Researcher: The target is an XRE-family HTH domain DNA-binding transcriptional regulator from the Terrabacteria group.

Target sequence: MNNSLRAIRKSKGVTQAFISRELGYSYPSGYANIEMGRVKLSLHNAMKIAEILNVDVEDIFFDDELHTKGKKNNSA

Starting antibody Fv: VH: QVQLVQSGAEVKKPGASVKVSCKAFGYNLLYRSIHWVRQAPGQGLEWVGWIRFYSGNTNYAQKFQGRVTMTRDTSISTAYMELSRLRSDDTAVYYCARFALGDDKGHIWGQGTMVTVSS VL: DIQMTQSPSSVSASVGDRVTIACRASESVSFLLNWYQQRPGKAPQLLIYAASNLQSGVPSRFSGSGSGTDFTLTINSLQPEDFATYYCQQTFSDPYTFGGGTKLEIK

Backbone model:
Amino acid sequence: MNNSLRAIRKSKGVTQAFISRELGYSYPSGYANIEMGRVKLSLHNAMKIAEILNVDVEDIFFDDELHTKGKKNNSA
Amino acid sequence: QVQLVQSGAEVKKPGASVKVSCKAFGYNLLYRSIHWVRQAPGQGLEWVGWIRFYSGNTNYAQKFQGRVTMTRDTSISTAYMELSRLRSDDTAVYYCARFALGDDKGHIWGQGTMVTVSS
Amino acid sequence: DIQMTQSPSSVSASVGDRVTIACRASESVSFLLNWYQQRPGKAPQLLIYAASNLQSGVPSRFSGSGSGTDFTLTINSLQPEDFATYYCQQTFSDPYTFGGGTKLEIK
Repeated sequence: MNNSLRAIRKSKGVTQAFISRELGYSYPSGYANIEMGRVKLSLHNAMKIAEILNVDVEDIFFDDELHTKGKKNNSA
Repeated sequence: QVQLVQSGAEVKKPGASVKVSCKAFGYNLLYRSIHWVRQAPGQGLEWVGWIRFYSGNTNYAQKFQGRVTMTRDTSISTAYMELSRLRSDDTAVYYCARFALGDDKGHIWGQGTMVTVSS
Repeated sequence: DIQMTQSPSSVSASVGDRVTIACRASESVSFLLNWYQQRPGKAPQLLIYAASNLQSGVPSRFSGSGSGTDFTLTINSLQPEDFATYYCQQTFSDPYTFGGGTKLEIK
């Protein structure tokens, strides 16, 4: 689950179906799977979603696992 | 460690232009916007606009449309704001800033650049 | 544009007091509301982001609440270093408008 992306999308009042359509998916589940974490959020899609939501890519795209530098030791 | 460092103070005459720079250190701005905010002496904060670093796309407050131009040079991580046809009421400290929506480490302000417009 | 209205515009208070500053948006900004402290001659500093999240390093006597159109910054047990001007800012839509500010003076 991509909680930051979900929170930002909801705060902007934008539906999953709308984003899915704007990304070129035939079904609403295209975007929903990204938000749920079933499909990895790519940089390409992050850039398109950021444009749709009028936010910075880094507000929704967490290459932050690489930025956090500390060990991620809690994967349960 | 992440800093936004702005160019020095400017004194200008009415009708001139000013170009303020904002250089990032310790961070890659490519996937962020740089915002510009000004503050006249003794007054509140006024949003001027933003530039998205990777695309060069801009959005300006209506008040500044036609007088402000924001640009960037990705090779040196520097954003620029140019304000033309200056008036005395453009006298202000001009800040560049990064604003994050949910990440407290993404908020950074430059130190400000005083622009004084006087005859 | 979304107008941000702060009240009061100024307040005088004593050390130890509880101070409340209100910010009202002309239309909903959801939780996308920041609070800043600005000391004279300095750039603004973030206190609260996303309405209620305390910025790292900010004393716990500061807190934020609200969503939609009505937001509050609270300072419990005011300290001498809290003399400053406080601004709210919405980041829901362009332009990212600021409130008019609240000048806090220590008696």

Modeller: All structures and binding effects here are computed predictions, not experimental findings.

Researcher: What's the verdict on H:Asn28Thr? Numbering runs sequentially along each chain, with H: and L: marking the antibody's heavy and light chains and target residues unprefixed.

Modeller: Neutral, with predicted binding about unchanged. This CDR-H1 asparagine only grazes Glu58, and threonine merely brushes Leu66 and Lys69. The starting design remains the running best.

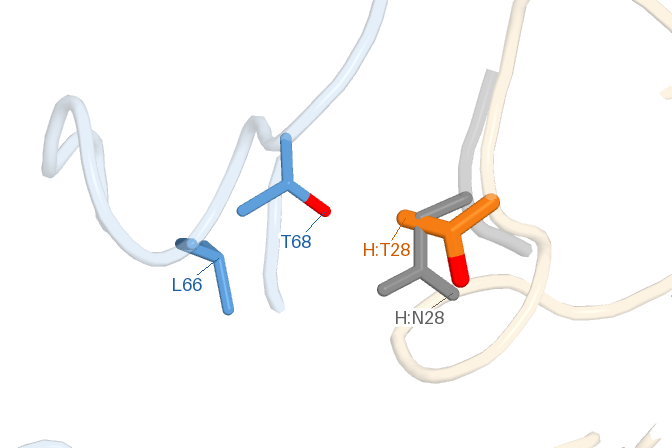
H:Asn28Thr near Leu66 and Thr68, overlaid on the new pose, with the old side chain gray, the new orange and target residues blue. These views use one predicted model apiece and draw its polar contacts as dashes; the text follows the consensus of the predictions, so the two can differ.

Researcher: Does binding rise after L:Ser30Gln?

Modeller: No, it stays flat in the prediction. Both side chains rest against Ser11 from CDR-L1, so the extra length finds no new partner. Serine stays.

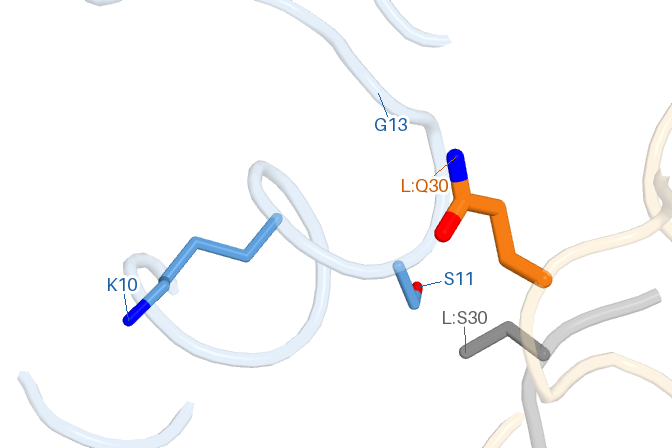
L:Ser30Gln beside Lys10, Ser11 and Gly13.

Researcher: Would leaving H:Ser33Ile off the panel mean missing a better binder?

Modeller: No, predicted binding declines. This CDR-H1 serine hydrogen-bonds to Asp56 through both backbone and side chain. Isoleucine has no polar group to offer the carboxylate, which may matter, but the variant's pose is too uncertain to interpret.

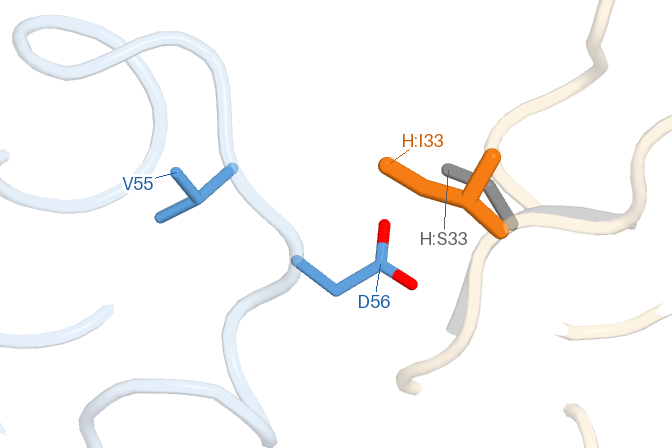
H:Ser33Ile laid onto the earlier pose, beside Val55 and Asp56.

Researcher: Estimate whether H:Ser55Asn with L:Ser30Arg improves, impairs or maintains binding.

Modeller: It improves predicted binding, giving a new running best. L:Arg30 keeps the Ser11 contact and reaches Gly13 in the adjoining target loop. In CDR-H2, H:Asn55 skims Glu51, where serine had no lasting contact. Either swap could be responsible.

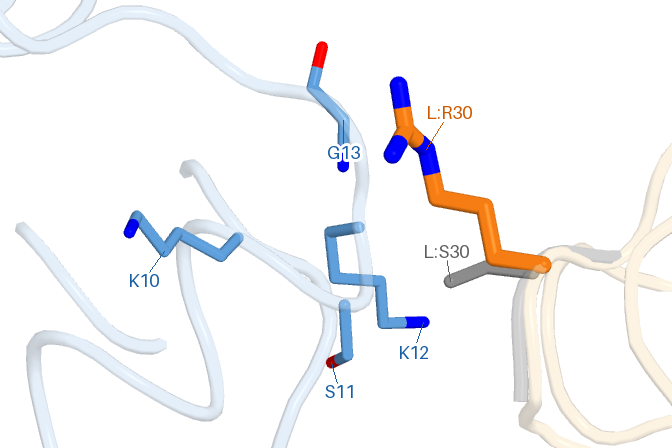
L:Ser30Arg overlaid on the new pose, with Lys10, Ser11, Lys12 and Gly13.

Researcher: Would a variant with H:Gly102Leu and L:Gln55Lys bind better or worse than the running best?

Modeller: Better, as modelled, and both swaps carry forward. The CDR-H3 glycine had no stable partner, whereas leucine lies against Ala7, Ile8 and Ser11 on a target helix. Neither residue at L:55, in CDR-L2, engages the target steadily. Covering that partly nonpolar helix face is the likelier explanation, though the leucine isn't tested alone.

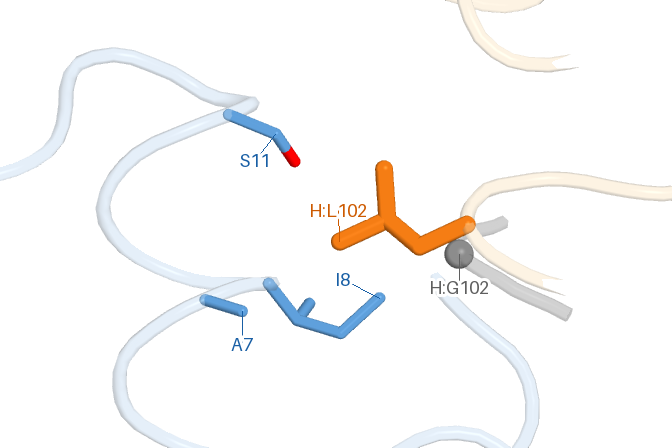
H:Gly102Leu with Ala7, Ile8 and Ser11.

Researcher: What's the verdict on L:Phe31Ile?

Modeller: Favourable: predicted binding improves, and this becomes the running best. The CDR-L1 phenylalanine sat against Ser11, which isoleucine hardly reaches, and L:Arg30 loses a hydrogen bond to the Ser11 backbone. These contacts don't explain the gain.

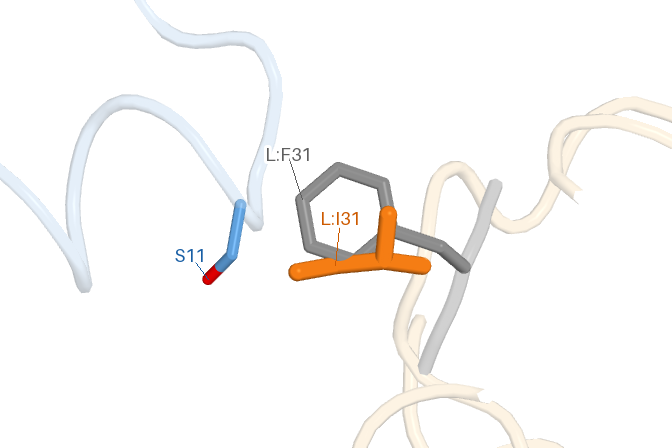
L:Phe31Ile beside Ser11.

Researcher: Does binding rise after H:Tyr27Leu plus H:Ser33Arg?

Modeller: No, computed binding stays level, so neither is kept. Both residues at H:27 just brush Asn74. H:Arg33 forms a salt bridge with Asp56 and hydrogen-bonds to Asn54, but H:Arg52 loses its links to Glu51 and Asn54.

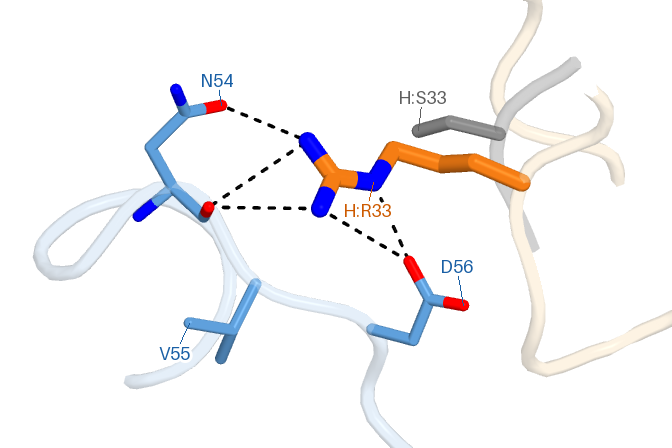
H:Ser33Arg with Asn54, Val55 and Asp56.

Researcher: If I skip H:Leu102Gly with L:Arg30Ser, do I miss a better binder?

Modeller: No, predicted binding falls sharply. Both swaps restore starting residues. L:Ser30 trades the Gly13 contact for packing and a hydrogen bond at Ser11, while glycine gives up Ala7, Ile8 and Ser11. That again suggests the leucine's packing matters, without isolating it.

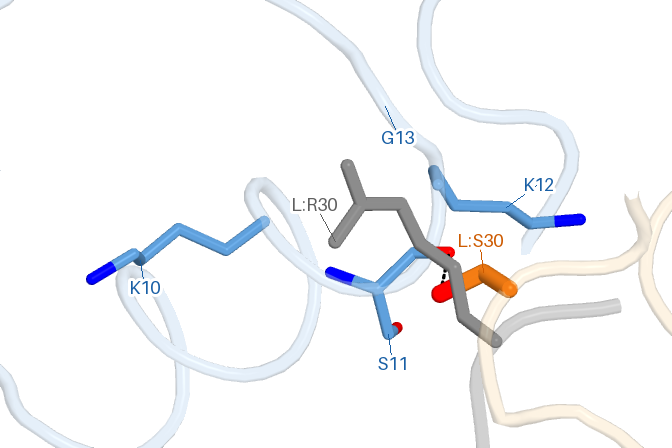
L:Arg30Ser beside Lys10, Ser11, Lys12 and Gly13.

Researcher: Estimate the effect of H:Tyr31Asn together with H:Ser33Tyr.

Modeller: It's expected to impair binding severely. At H:31, asparagine holds on to Val57 but loses tyrosine's contacts with Leu43 and Leu66 and its backbone bond to Glu58. H:Tyr33 spreads over Asn54, Val55 and Asp56, and the pose shifts. Lost nonpolar contact and added bulk could both contribute.

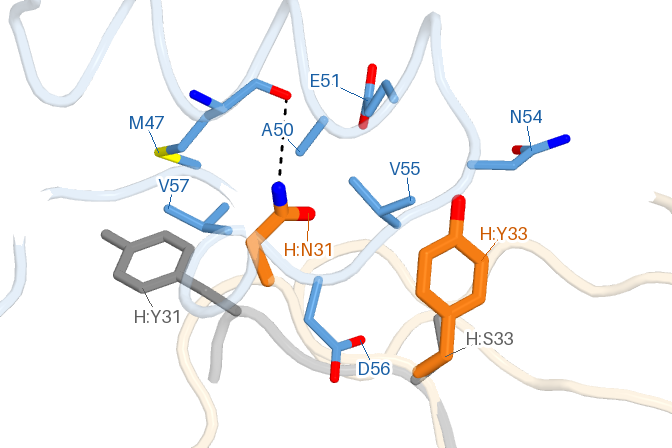
H:Tyr31Asn and H:Ser33Tyr overlaid on the new pose, with target residues including Asn54, Val55, Asp56 and Val57.

Researcher: Would H:Ser33Arg alone bind better or worse than the running best?

Modeller: Neither; it's predicted to be about the same, so serine stays. Arginine keeps the backbone bond to Asp56, adds a salt bridge there and reaches Asn54 and Val55. H:Arg52 again lets go of Glu51 and Asn54, so one arginine's gains may cancel the other's losses.

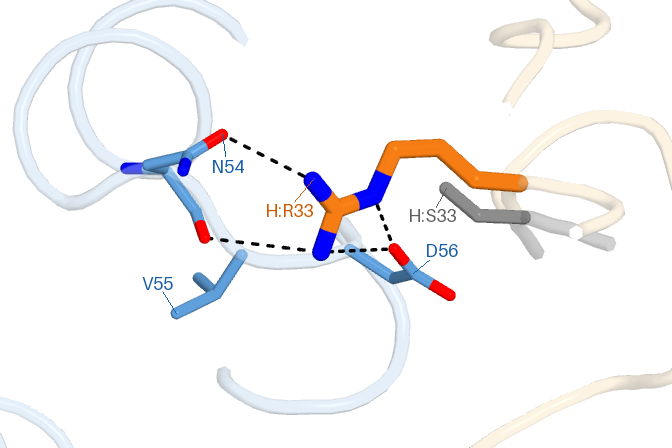
H:Ser33Arg as a single swap, beside Asn54, Val55 and Asp56.

Researcher: What's the verdict on H:Arg98Ala?

Modeller: Neutral for modelled binding, and it isn't adopted. Alanine removes this CDR-H3 residue's salt bridges to Asp56 and Asp59, but H:Arg32 picks up both. The acidic patch seems able to take its positive partner from either loop.

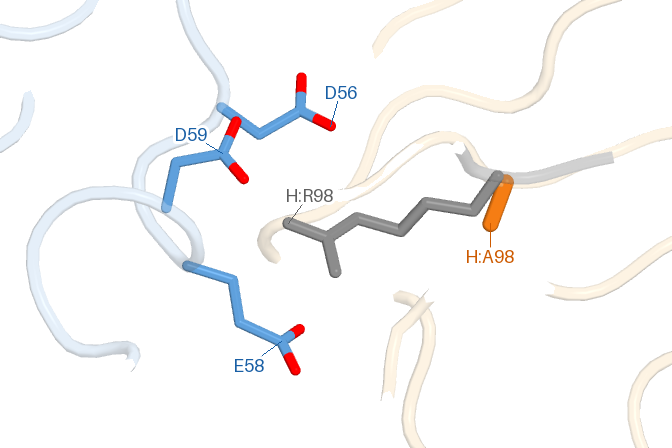
H:Arg98Ala with Asp56, Glu58 and Asp59.

Researcher: Determine whether binding rises after H:Ser33Asn.

Modeller: No, it's predicted to fall. Asparagine bonds to Asp56 as serine does, but the antibody shifts, H:Arg52 loses Glu51 and Asn54, and H:Leu101 leaves Asp59. Perhaps it disturbs its neighbours without the compensating salt bridge that arginine brings.

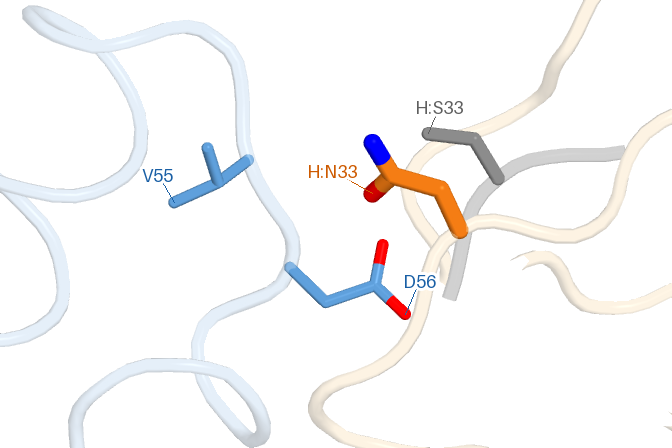
H:Ser33Asn beside Val55 and Asp56.

Researcher: Would omitting H:Arg32Tyr with H:Leu101Phe cost me a better binder?

Modeller: No, computed binding is far weaker. Tyrosine still touches Glu58 but cannot form arginine's salt bridge. In CDR-H3, phenylalanine keeps Ile8 and Val55 while exchanging Asp59 for Lys12. The pose moves and H:Tyr31 loses Leu66. Lost charge, extra bulk or both may be to blame.

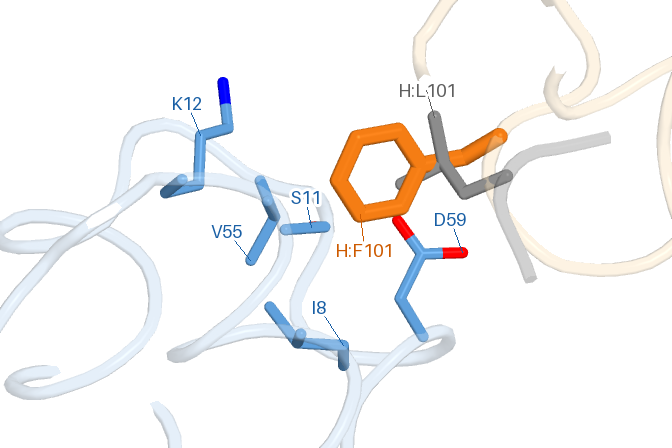
H:Leu101Phe among Ile8, Ser11, Lys12, Val55 and Asp59.

Researcher: Estimate how H:Arg32Tyr fares with L:Ser93Trp.

Modeller: It greatly impairs predicted binding. In CDR-L3, tryptophan leans on Asn54, whereas serine grazed Lys12. Again the pose shifts, the Glu58 salt bridge goes and H:Tyr31 leaves Leu66. The repetition casts suspicion on H:Arg32Tyr, although it never appears alone.

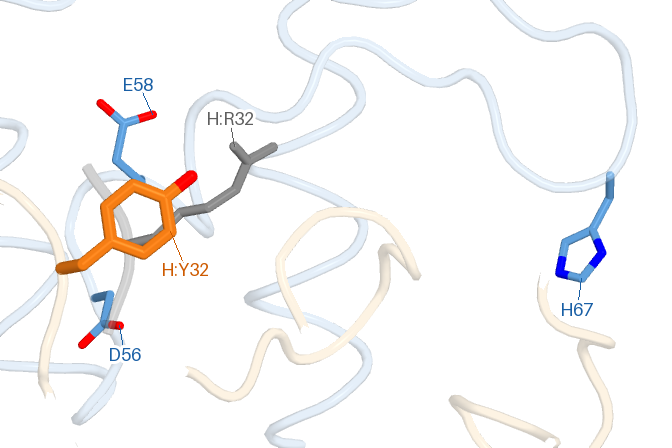
H:Arg32Tyr with Asp56, Glu58 and His67.

Researcher: Would H:Tyr31Arg plus H:Ser33Arg bind better or worse than the running best?

Modeller: About the same in the prediction, so neither carries forward. H:Arg31 gives up Leu43 and Leu66 but lies along Val57 and Glu58, keeping both backbone-to-backbone hydrogen bonds. H:Arg33 bridges to Asp56 as before. An aromatic ring at H:31 therefore looks dispensable here, possibly because those backbone bonds survive.

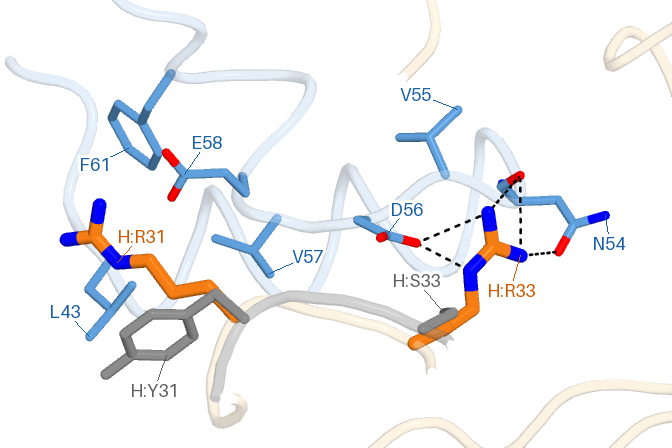
H:Tyr31Arg and H:Ser33Arg with target residues including Leu43, Asn54, Asp56, Val57 and Glu58.

Researcher: What's the verdict on H:Arg32Asp with H:Leu101Ile?

Modeller: Unfavourable, with much weaker predicted binding. Isoleucine retains leucine's contacts with Ile8, Val55 and Asp59. Aspartate replaces the Glu58 salt bridge with a negative charge close to both Asp56 and Glu58. Repulsion is a plausible cause, though a cost from isoleucine can't be excluded.

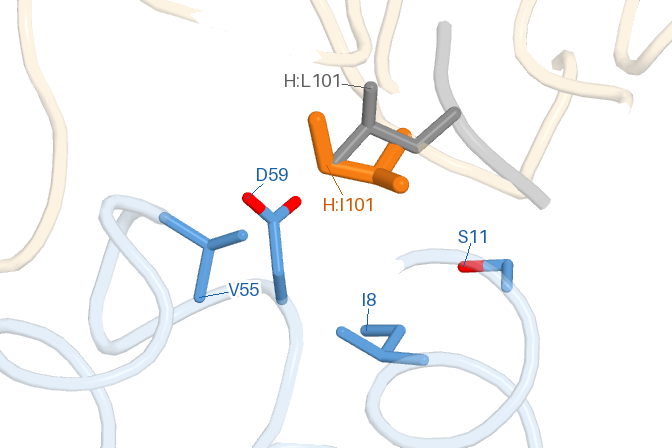
H:Leu101Ile among Ile8, Ser11, Val55 and Asp59.

Researcher: Which design is best overall?

Modeller: The one carrying H:Ser55Asn, H:Gly102Leu, L:Ser30Arg, L:Phe31Ile and L:Gln55Lys. It's predicted to bind far better than the start, with a confidently modelled interface.

Its sequence: VH: QVQLVQSGAEVKKPGASVKVSCKAFGYNLLYRSIHWVRQAPGQGLEWVGWIRFYNGNTNYAQKFQGRVTMTRDTSISTAYMELSRLRSDDTAVYYCARFALLDDKGHIWGQGTMVTVSS VL: DIQMTQSPSSVSASVGDRVTIACRASESVRILLNWYQQRPGKAPQLLIYAASNLKSGVPSRFSGSGSGTDFTLTINSLQPEDFATYYCQQTFSDPYTFGGGTKLEIK

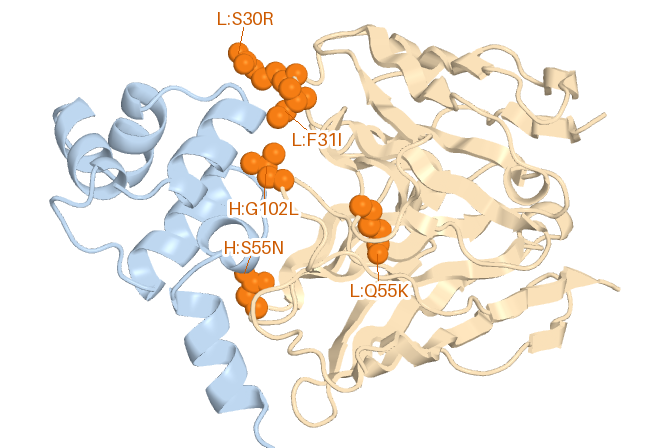
The final complex, with the target pale blue, the binder pale orange and side chains that differ from the start as orange spheres.

Researcher: What does this target want from a binder?

Modeller: The predictions favour positive charge facing its acidic residues: H:Arg32 at Glu58, H:Arg52 at Glu51 and Asp56, and H:Arg98 at Asp56 and Asp59, though H:Arg32 can apparently cover for the last. They also favour aliphatic packing from CDR-H3, with H:Leu101 on Ile8 and Val55, and H:Leu102 on Ala7, Ile8 and Ser11.

In CDR-H1, they favour a residue at H:31 that keeps the backbone bonds to Val57 and Glu58, and serine at H:33 for Asp56, with arginine an even trade. The light chain covers Ser11 to Gly13 through L:Arg30, L:Leu32 and L:Phe92, and isoleucine is preferred to phenylalanine at L:31.

They disfavour isoleucine or asparagine at H:33. On the evidence of paired swaps only, they also argue against tyrosine or aspartate at H:32, combining H:Asn31 with H:Tyr33, and stripping the side chain from H:102.